The starting design is an 86-residue minibinder that lays two helices across the β-sheet of a SnoaL-like domain-containing protein from Pelagibacterium.

Target: MKTKITLSGECGNSPKNAFAEKVAVAVLTSDAEMLTQTLTGDCVVAFPDGREARGVEAALAAIAELGAAPEALTITHAITHGRVGAVNGTLVRAGKSVGFAFFLDFKNAKADSIAAIRLYRD

Starting binder: NELLEAAIDIGKILGVKLRFLQRFDDTARIRRLRRRIFRDAFRSLRENGVDRRIVDFFERRFRRAGGRLPRDFFPRTTREFAREHV

Predicted structure:
């Protein structure tokens, strides 16, 4: 089963916004290969309850715990500035629409690696 | 103006997070979660080198709101920042 992905349409002139968008897609579809290439060795994935997964192995496991890939995934906004970014959207799982949001920390000002992800889902 | 452009971007980033939180009922539990989430967000902005004038201004307005965050809170805060710094 393949996730139907609808991107924001807002990222055409911003490679960093497009990168943030691709990271959100990879997280929500559990694209371990892409995430392994993108997450820093000391990355942190955090949840609103204060729980954190530190390091690539733990981060991938925590991301996999989000569940199977959704039927559909829509990115609404992807915005970045310097070393911070945010992405939001919705996904469909078992016919139900669920909202999500990410707050991203890049390792540096270039759009090539992620040091932290703070994520929220309904 | 680089400062203003940064403030606009930061207001949008914070607004993305608020837009998500508006999907929940406005209970005491959700208000506490919202406060913790934004406290962590402001810390992250400082740690990632966002100009402190921007972060301090947005955080001060957030604290003064006392948990009341209407849909246009961050767009309005951005406009207030612009008036004071441009």
């Amino acid at each position: 089963m393949k996730t139907k992905i609808t991107l924001s349409g807002e990222c055409g002139n911003s490679p960093k916004n497009a990168f943030a968008e691709k990271v959100a897609v990879a997280v929500l579809t559990s694209d371990a290969e892409m995430l392994t290439q993108t997450l820093t060795g000391d990355c942190v994935v955090a949840f609103p309850d204060g729980r954190e997964a530190r390091g690539v192995e733990a981060a991938l496991a925590a991301i996999a715990e989000l569940g199977a890939a959704p039927e559909a995934l829509t990115i609404t906004h992807a915005i970045t500035h310097g070393r911070v970014g945010a992405v939001n959207g919705t996904l469909v799982r078992a016919g139900k629409s669920v909202g999500f949001a990410f707050f991203l920390d890049f390792k540096n000002a270039k759009a090539d690696s992620i040091a932290a992800i703070r994520l929220y889902r309904d | 103006n680089e400062l203003l452009e940064a403030a606009i971007d930061i207001g949008k980033i914070l607004g993305v997070k608020l837009r998500f939180l508006q999907r929940f009922d406005d209970t005491a539990r959700i208000r506490r979660l919202r406060r913790r989430i934004f406290r962590d967000a402001f810390r992250s902005l400082r740690e990632n080198g966002v100009d402190r004038r921007i972060v301090d201004f947005f955080e001060r307005r957030f604290r003064r709101a006392g948990g009341r965050l209407p849909r246009d809170f961050f767009p309005r805060t951005t406009r207030e920042f612009a008036r004071e710094h441009v």

Helix 1 runs from the target's His81, across Ala86 and Phe103, to Tyr120. Helix 2 lies alongside, reaching the target's Arg83, Val84 and Asp105. Every structure and binding effect here is computed, and however believable, none has been measured.

Each mutant carries one or more swaps in the binder and is compared with the incumbent, the best design so far.

## Position 17

Problem: Does swapping lysine 17 to tryptophan give stronger binding than the starting design?

Solution: Yes, stronger binding is predicted. On helix 1, the lysine touches only the target's Phe103, while tryptophan also covers Ala101, Phe102 and Tyr120. A large ring probably suits this hydrophobic patch. The mutant becomes the incumbent.

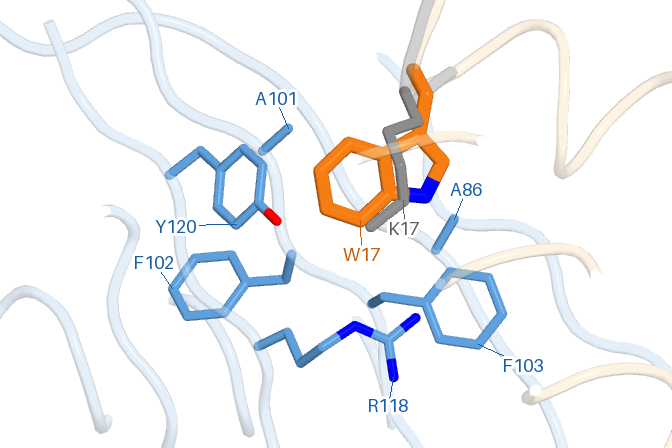
Lysine 17 to tryptophan near Phe103 and Tyr120, with the old side chain gray, the new one orange and target residues blue. Dashes in these pictures mark polar contacts in a single prediction; only those that persist from model to model count as bonds in the text.

## Position 48

Problem: How does asparagine 48 to leucine, on helix 2, change binding?

Solution: It leaves predicted binding about as is. Leucine still rests against the target's Arg83 and Val84 but cannot hydrogen-bond to Asp105. A new bond from binder Ser44 to target Arg118 may compensate. The incumbent stays.

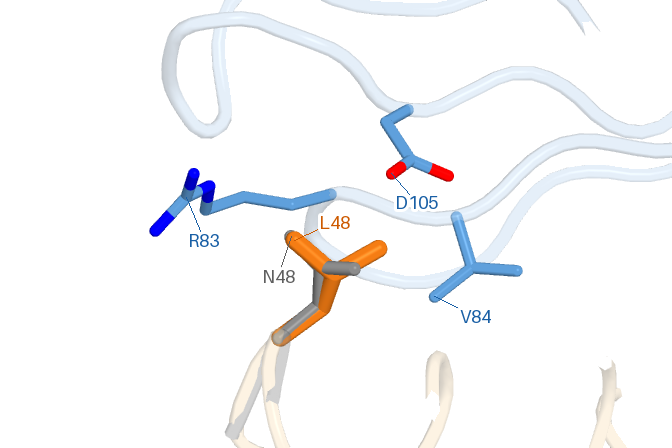
Asparagine 48 to leucine beside the target's Arg83, Val84 and Asp105.

## Positions 9, 41 and 45

Problem: What would you expect from aspartate 9 to asparagine, alanine 41 to glycine and leucine 45 to arginine?

Solution: Probably much weaker binding. The mutant cannot be placed reliably on the target. Arginine brings charge where leucine met the target's Val84, glycine can loosen a helix, and asparagine may alter the hydrogen bond to target His81. Any could contribute.

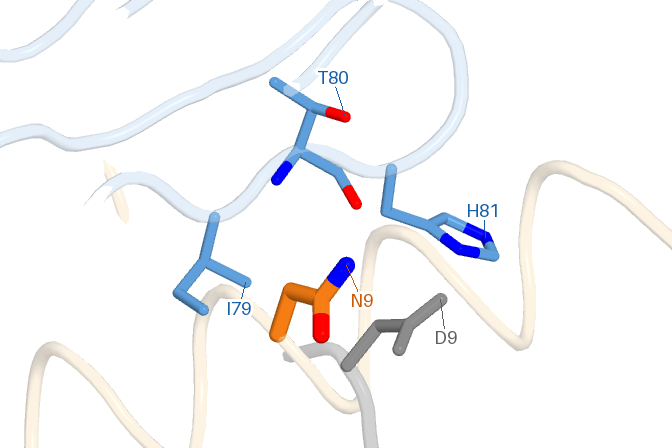
Aspartate 9 to asparagine, overlaid on the incumbent's pose near the target's His81.

## Position 48 again

Problem: Does asparagine 48 to glutamate improve binding, or is it a liability?

Solution: It's a large predicted liability. Glutamate forms a salt bridge with the target's Arg83 but trades the hydrogen bond to Asp105 for a close like charge. Since leucine loses that bond harmlessly, repulsion is the likelier cause.

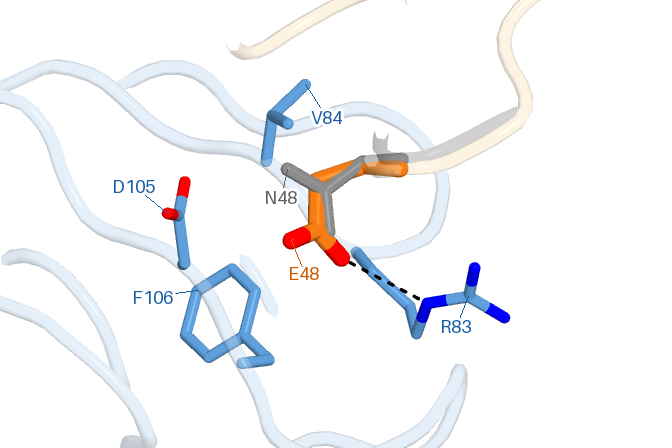
Asparagine 48 to glutamate near the target's Arg83 and Asp105.

## Position 44

Problem: Does serine 44 to leucine bind more strongly than the incumbent?

Solution: No, modelled binding weakens. Both side chains touch the target's Phe103 from helix 2, but only serine hydrogen-bonds to Asp105. That carboxylate seems to prefer a small polar partner here.

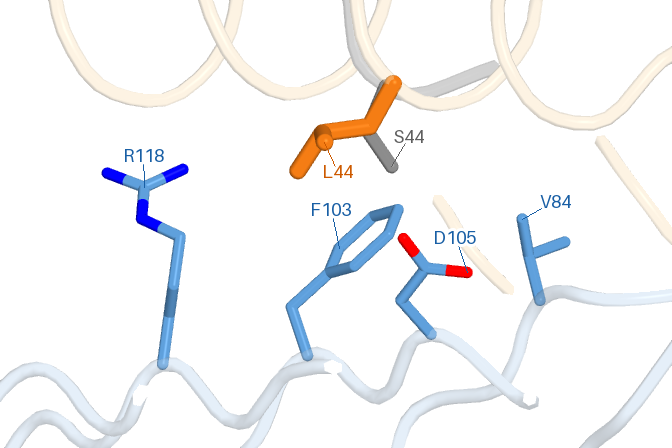
Serine 44 to leucine beside the target's Phe103 and Asp105.

## Position 13

Problem: What does isoleucine 13 to methionine, midway along helix 1, do to binding?

Solution: It erodes predicted binding. Methionine keeps the target's Ile79, Thr80 and Ala86 and adds His81 and Val84, but leaves Phe103. The branched, less flexible isoleucine may fit this spot better.

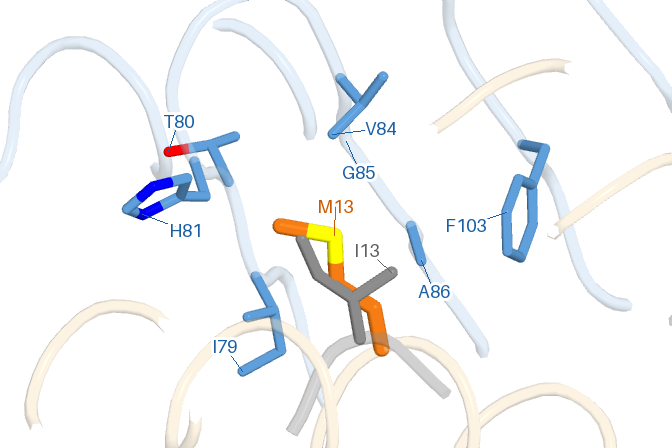
Isoleucine 13 to methionine among the target's Ile79, Val84, Ala86 and Phe103.

## Position 10

Problem: What effect, if any, would you expect from isoleucine 10 to threonine?

Solution: Probably weaker binding. Isoleucine leans on the target's His81 from helix 1, whereas the smaller, more polar threonine makes no lasting contact. New hydrogen bonds between binder Asn48 and target Arg83 apparently fail to compensate.

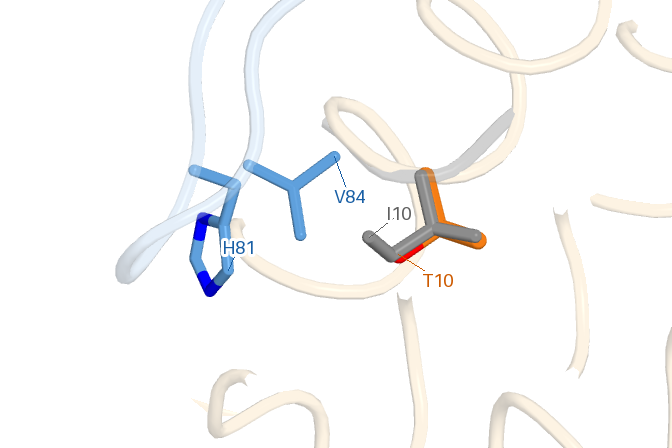
Isoleucine 10 to threonine near the target's His81 and Val84.

## Positions 16 and 49

Problem: Do valine 16 to asparagine and glycine 49 to glutamate help or hurt?

Solution: Together they hurt predicted binding. Asparagine hydrogen-bonds to the target's Asn88, as valine's backbone did, but loses Val87. Glutamate, in a loop, gains a salt bridge to target Arg83. Poorer packing or the loss of a flexible glycine could be responsible.

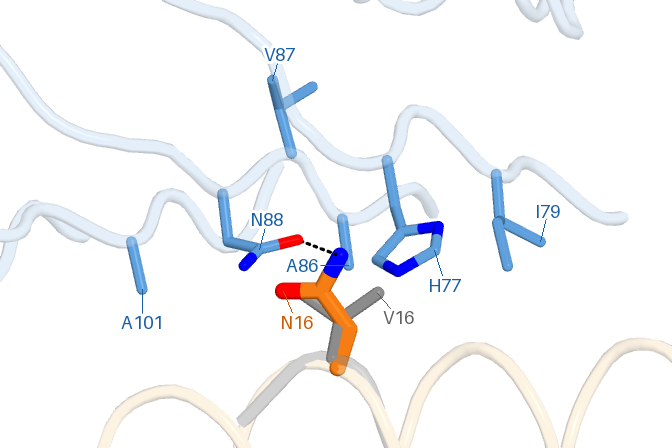
Valine 16 to asparagine near the target's Ala86, Val87 and Asn88.

## Positions 24, 44 and 45

Problem: Do phenylalanine 24 to methionine, serine 44 to aspartate and leucine 45 to lysine strengthen binding?

Solution: No, predicted binding falls sharply, and no dependable binding geometry emerges. Aspartate would face the target's acidic Asp105, lysine would put charge by Val84, and methionine replaces the ring touching Asp122. Their effects cannot be separated.

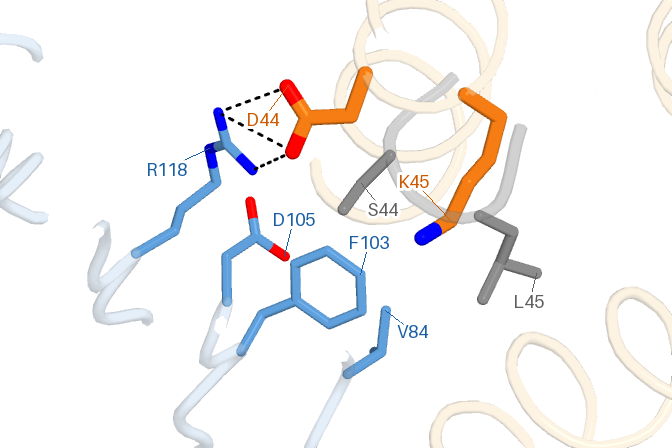
Serine 44 to aspartate and leucine 45 to lysine near the target's Val84 and Asp105.

## Back to position 48

Problem: How does asparagine 48 to glycine change binding?

Solution: Computed binding stays about level. The side-chain contacts vanish, but a backbone hydrogen bond forms with the target's Arg83, and binder Ser44 again reaches target Arg118. The asparagine appears dispensable, so the incumbent stays without any clear advantage.

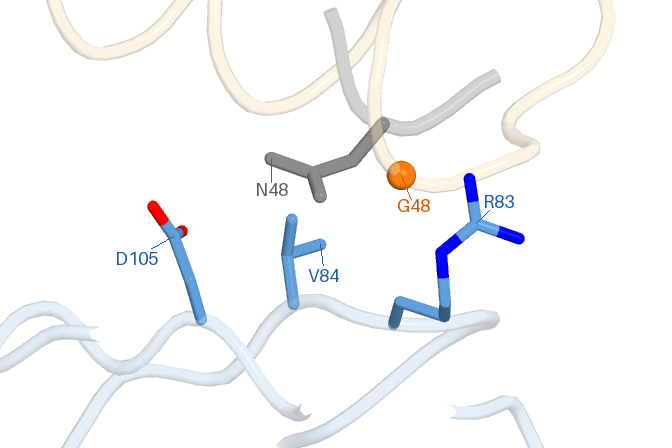
Asparagine 48 to glycine beside the target's Arg83, Val84 and Asp105.

## Positions 17 and 24

Problem: What would you expect from tryptophan 17 to isoleucine with phenylalanine 24 to lysine?

Solution: Probably much stronger binding. Isoleucine covers less than tryptophan, touching the target's Ala86 and Phe103, while lysine, in the loop after helix 1, turns simple contact with Asp122 into a salt bridge. Binder Ile13 and Val16 also gain contacts, suggesting the helix settles more snugly. Neither swap can be credited alone, and both enter the new incumbent.

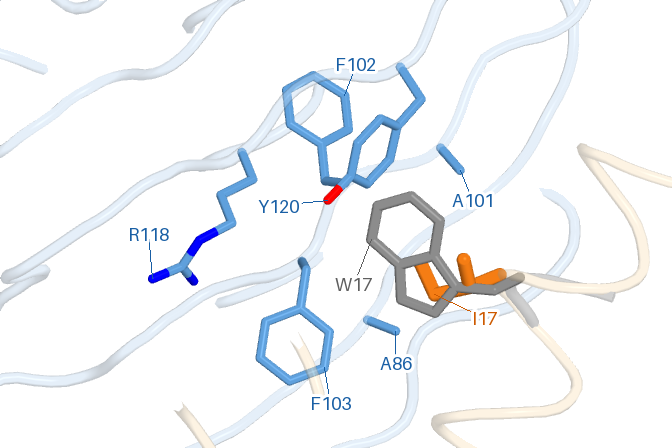
Tryptophan 17 to isoleucine near the target's Ala86, Phe103 and Tyr120.

## Position 37

Problem: Is isoleucine 37 to valine an improvement or a liability?

Solution: Neither; it's predicted to be neutral. Both branched side chains reach the target's Tyr120 from helix 2, so the extra carbon seems unnecessary. The incumbent keeps isoleucine.

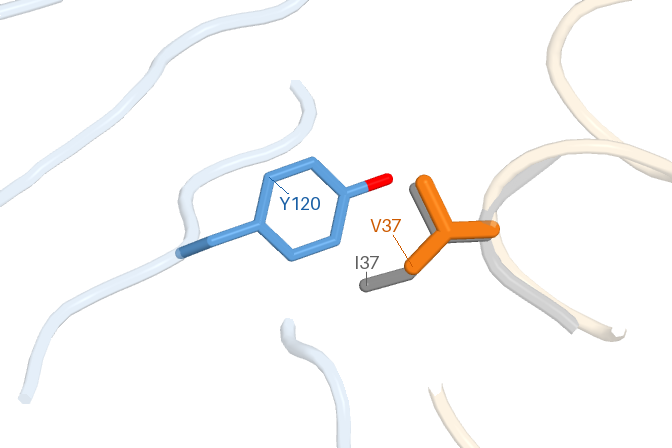
Isoleucine 37 to valine beside the target's Tyr120.

## Positions 16, 20 and 24

Problem: Do valine 16 to alanine, phenylalanine 20 to tyrosine and lysine 24 to valine beat the incumbent?

Solution: No; modelled binding roughly matches it, and the swaps are dropped. Alanine keeps only its backbone bond to the target's Asn88, and valine loses the salt bridge to Asp122. Tyrosine preserves the ring's packing and adds a hydrogen bond to that aspartate, perhaps offsetting those losses.

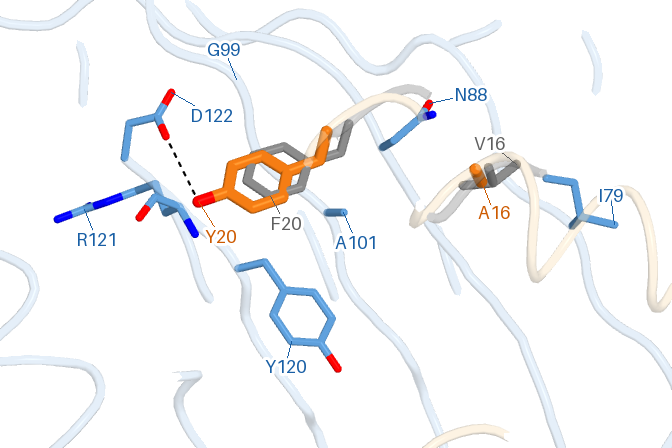
Phenylalanine 20 to tyrosine and valine 16 to alanine near the target's Asn88, Tyr120 and Asp122.

## Position 47

Problem: How does glutamate 47 to glutamine, late in helix 2, affect binding?

Solution: Predicted binding barely moves. Glutamate's bond to the target's Arg83 involves backbone, and glutamine only grazes that residue. The charge seems to matter little, and the incumbent stands.

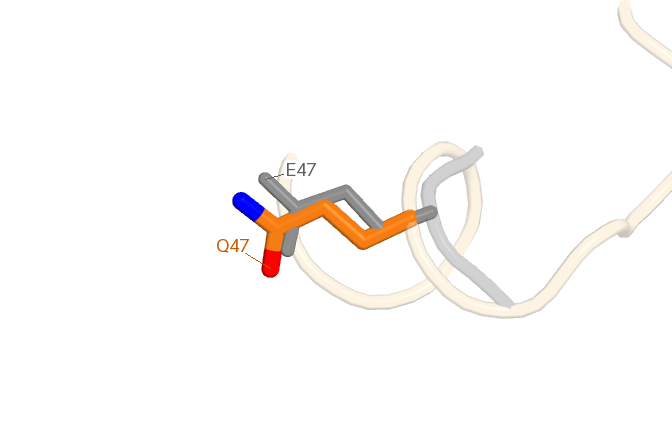
Glutamate 47 to glutamine, with no target residue near enough to draw.

## Positions 13, 36 and 48

Problem: What should isoleucine 13 to serine, arginine 36 to phenylalanine and asparagine 48 to tyrosine do to binding?

Solution: Probably weaken it greatly. The mutant has no trustworthy modelled position. Serine removes a central hydrophobic side chain, a plausible cause, but tyrosine may also crowd the target's Arg83 and Asp105. The replaced arginine hardly touched the target.

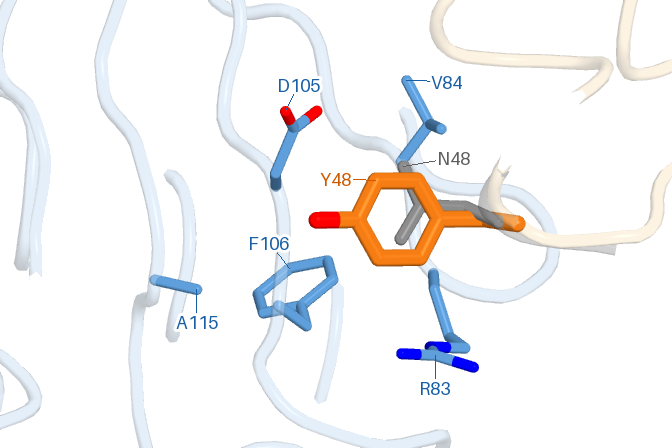
Asparagine 48 to tyrosine near the target's Arg83, Val84 and Asp105.

## Position 13 again

Problem: Does isoleucine 13 to histidine improve binding, or is it a liability?

Solution: It's a severe liability in the prediction. Histidine touches the target's Val84, Gly85 and Ala86 but loses Ile79, Thr80, His81 and Phe103. A flat, polar ring seems ill suited here and, like methionine, it misses Phe103.

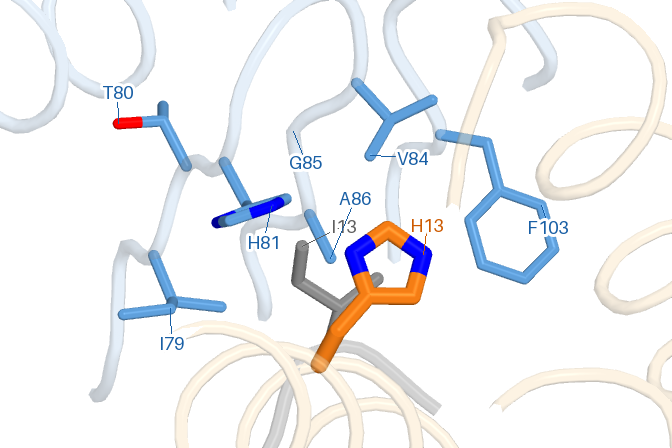
Isoleucine 13 to histidine among the target's Ile79, Val84, Ala86 and Phe103.

## Positions 20, 36 and 41

Problem: Do phenylalanine 20 to histidine, arginine 36 to glutamate and alanine 41 to leucine bring stronger binding?

Solution: Yes, stronger binding is predicted. Histidine keeps the ring's contacts and adds a hydrogen bond to the backbone of the target's Tyr120. Leucine offers target Phe103 more hydrophobic surface than alanine, while glutamate makes no stable contact. Binder Asp40 also gains a salt bridge to target Arg118. No swap is tested alone, and all three are kept.

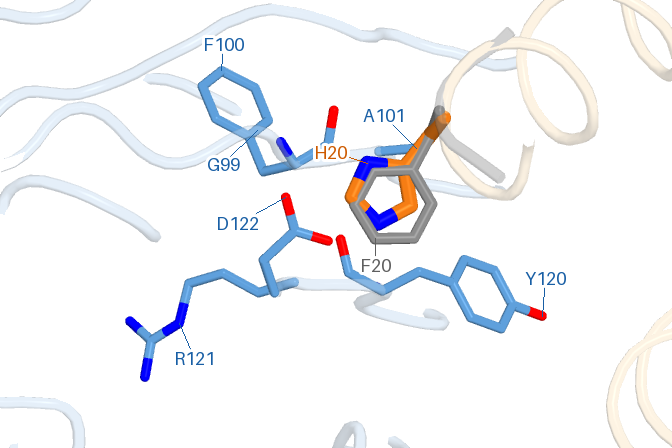
Phenylalanine 20 to histidine near the target's Ala101, Tyr120 and Arg121.

## What the target favors

That last mutant is the best overall, with a confidently modelled interface and far stronger predicted binding than the start. It differs by Ile17, His20, Lys24, Glu36 and Leu41.

Final binder: NELLEAAIDIGKILGVILRHLQRKDDTARIRRLRREIFRDLFRSLRENGVDRRIVDFFERRFRRAGGRLPRDFFPRTTREFAREHV

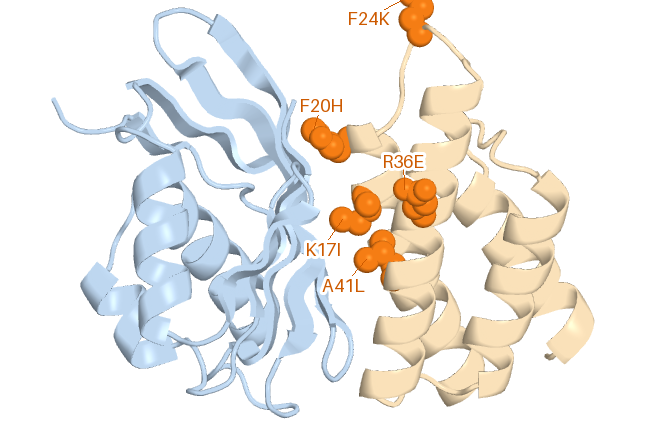
The final complex, with the target pale blue, the binder pale orange and the changed side chains as orange spheres.

The predictions favor a hydrophobic center over the target's Val84, Ala86 and Phe103, supplied by the binder's Ile13, Ile17, Leu41 and Leu45, with binder Ile10 against target His81. Position 13 prefers isoleucine to both single replacements.

Around that center, they favor a ring at binder position 20, perhaps best one that can hydrogen-bond, and a small donor at 44 for the target's Asp105. Binder positions 37 and 47 tolerate conservative swaps, and 48 accepts leucine or glycine.

They disfavor polar replacements at 10 and 13 and, most clearly, negative charge close to the target's Asp105, even when it gains a salt bridge to Arg83. Positive charge at binder position 45 is also suspect, though it appears only alongside other swaps.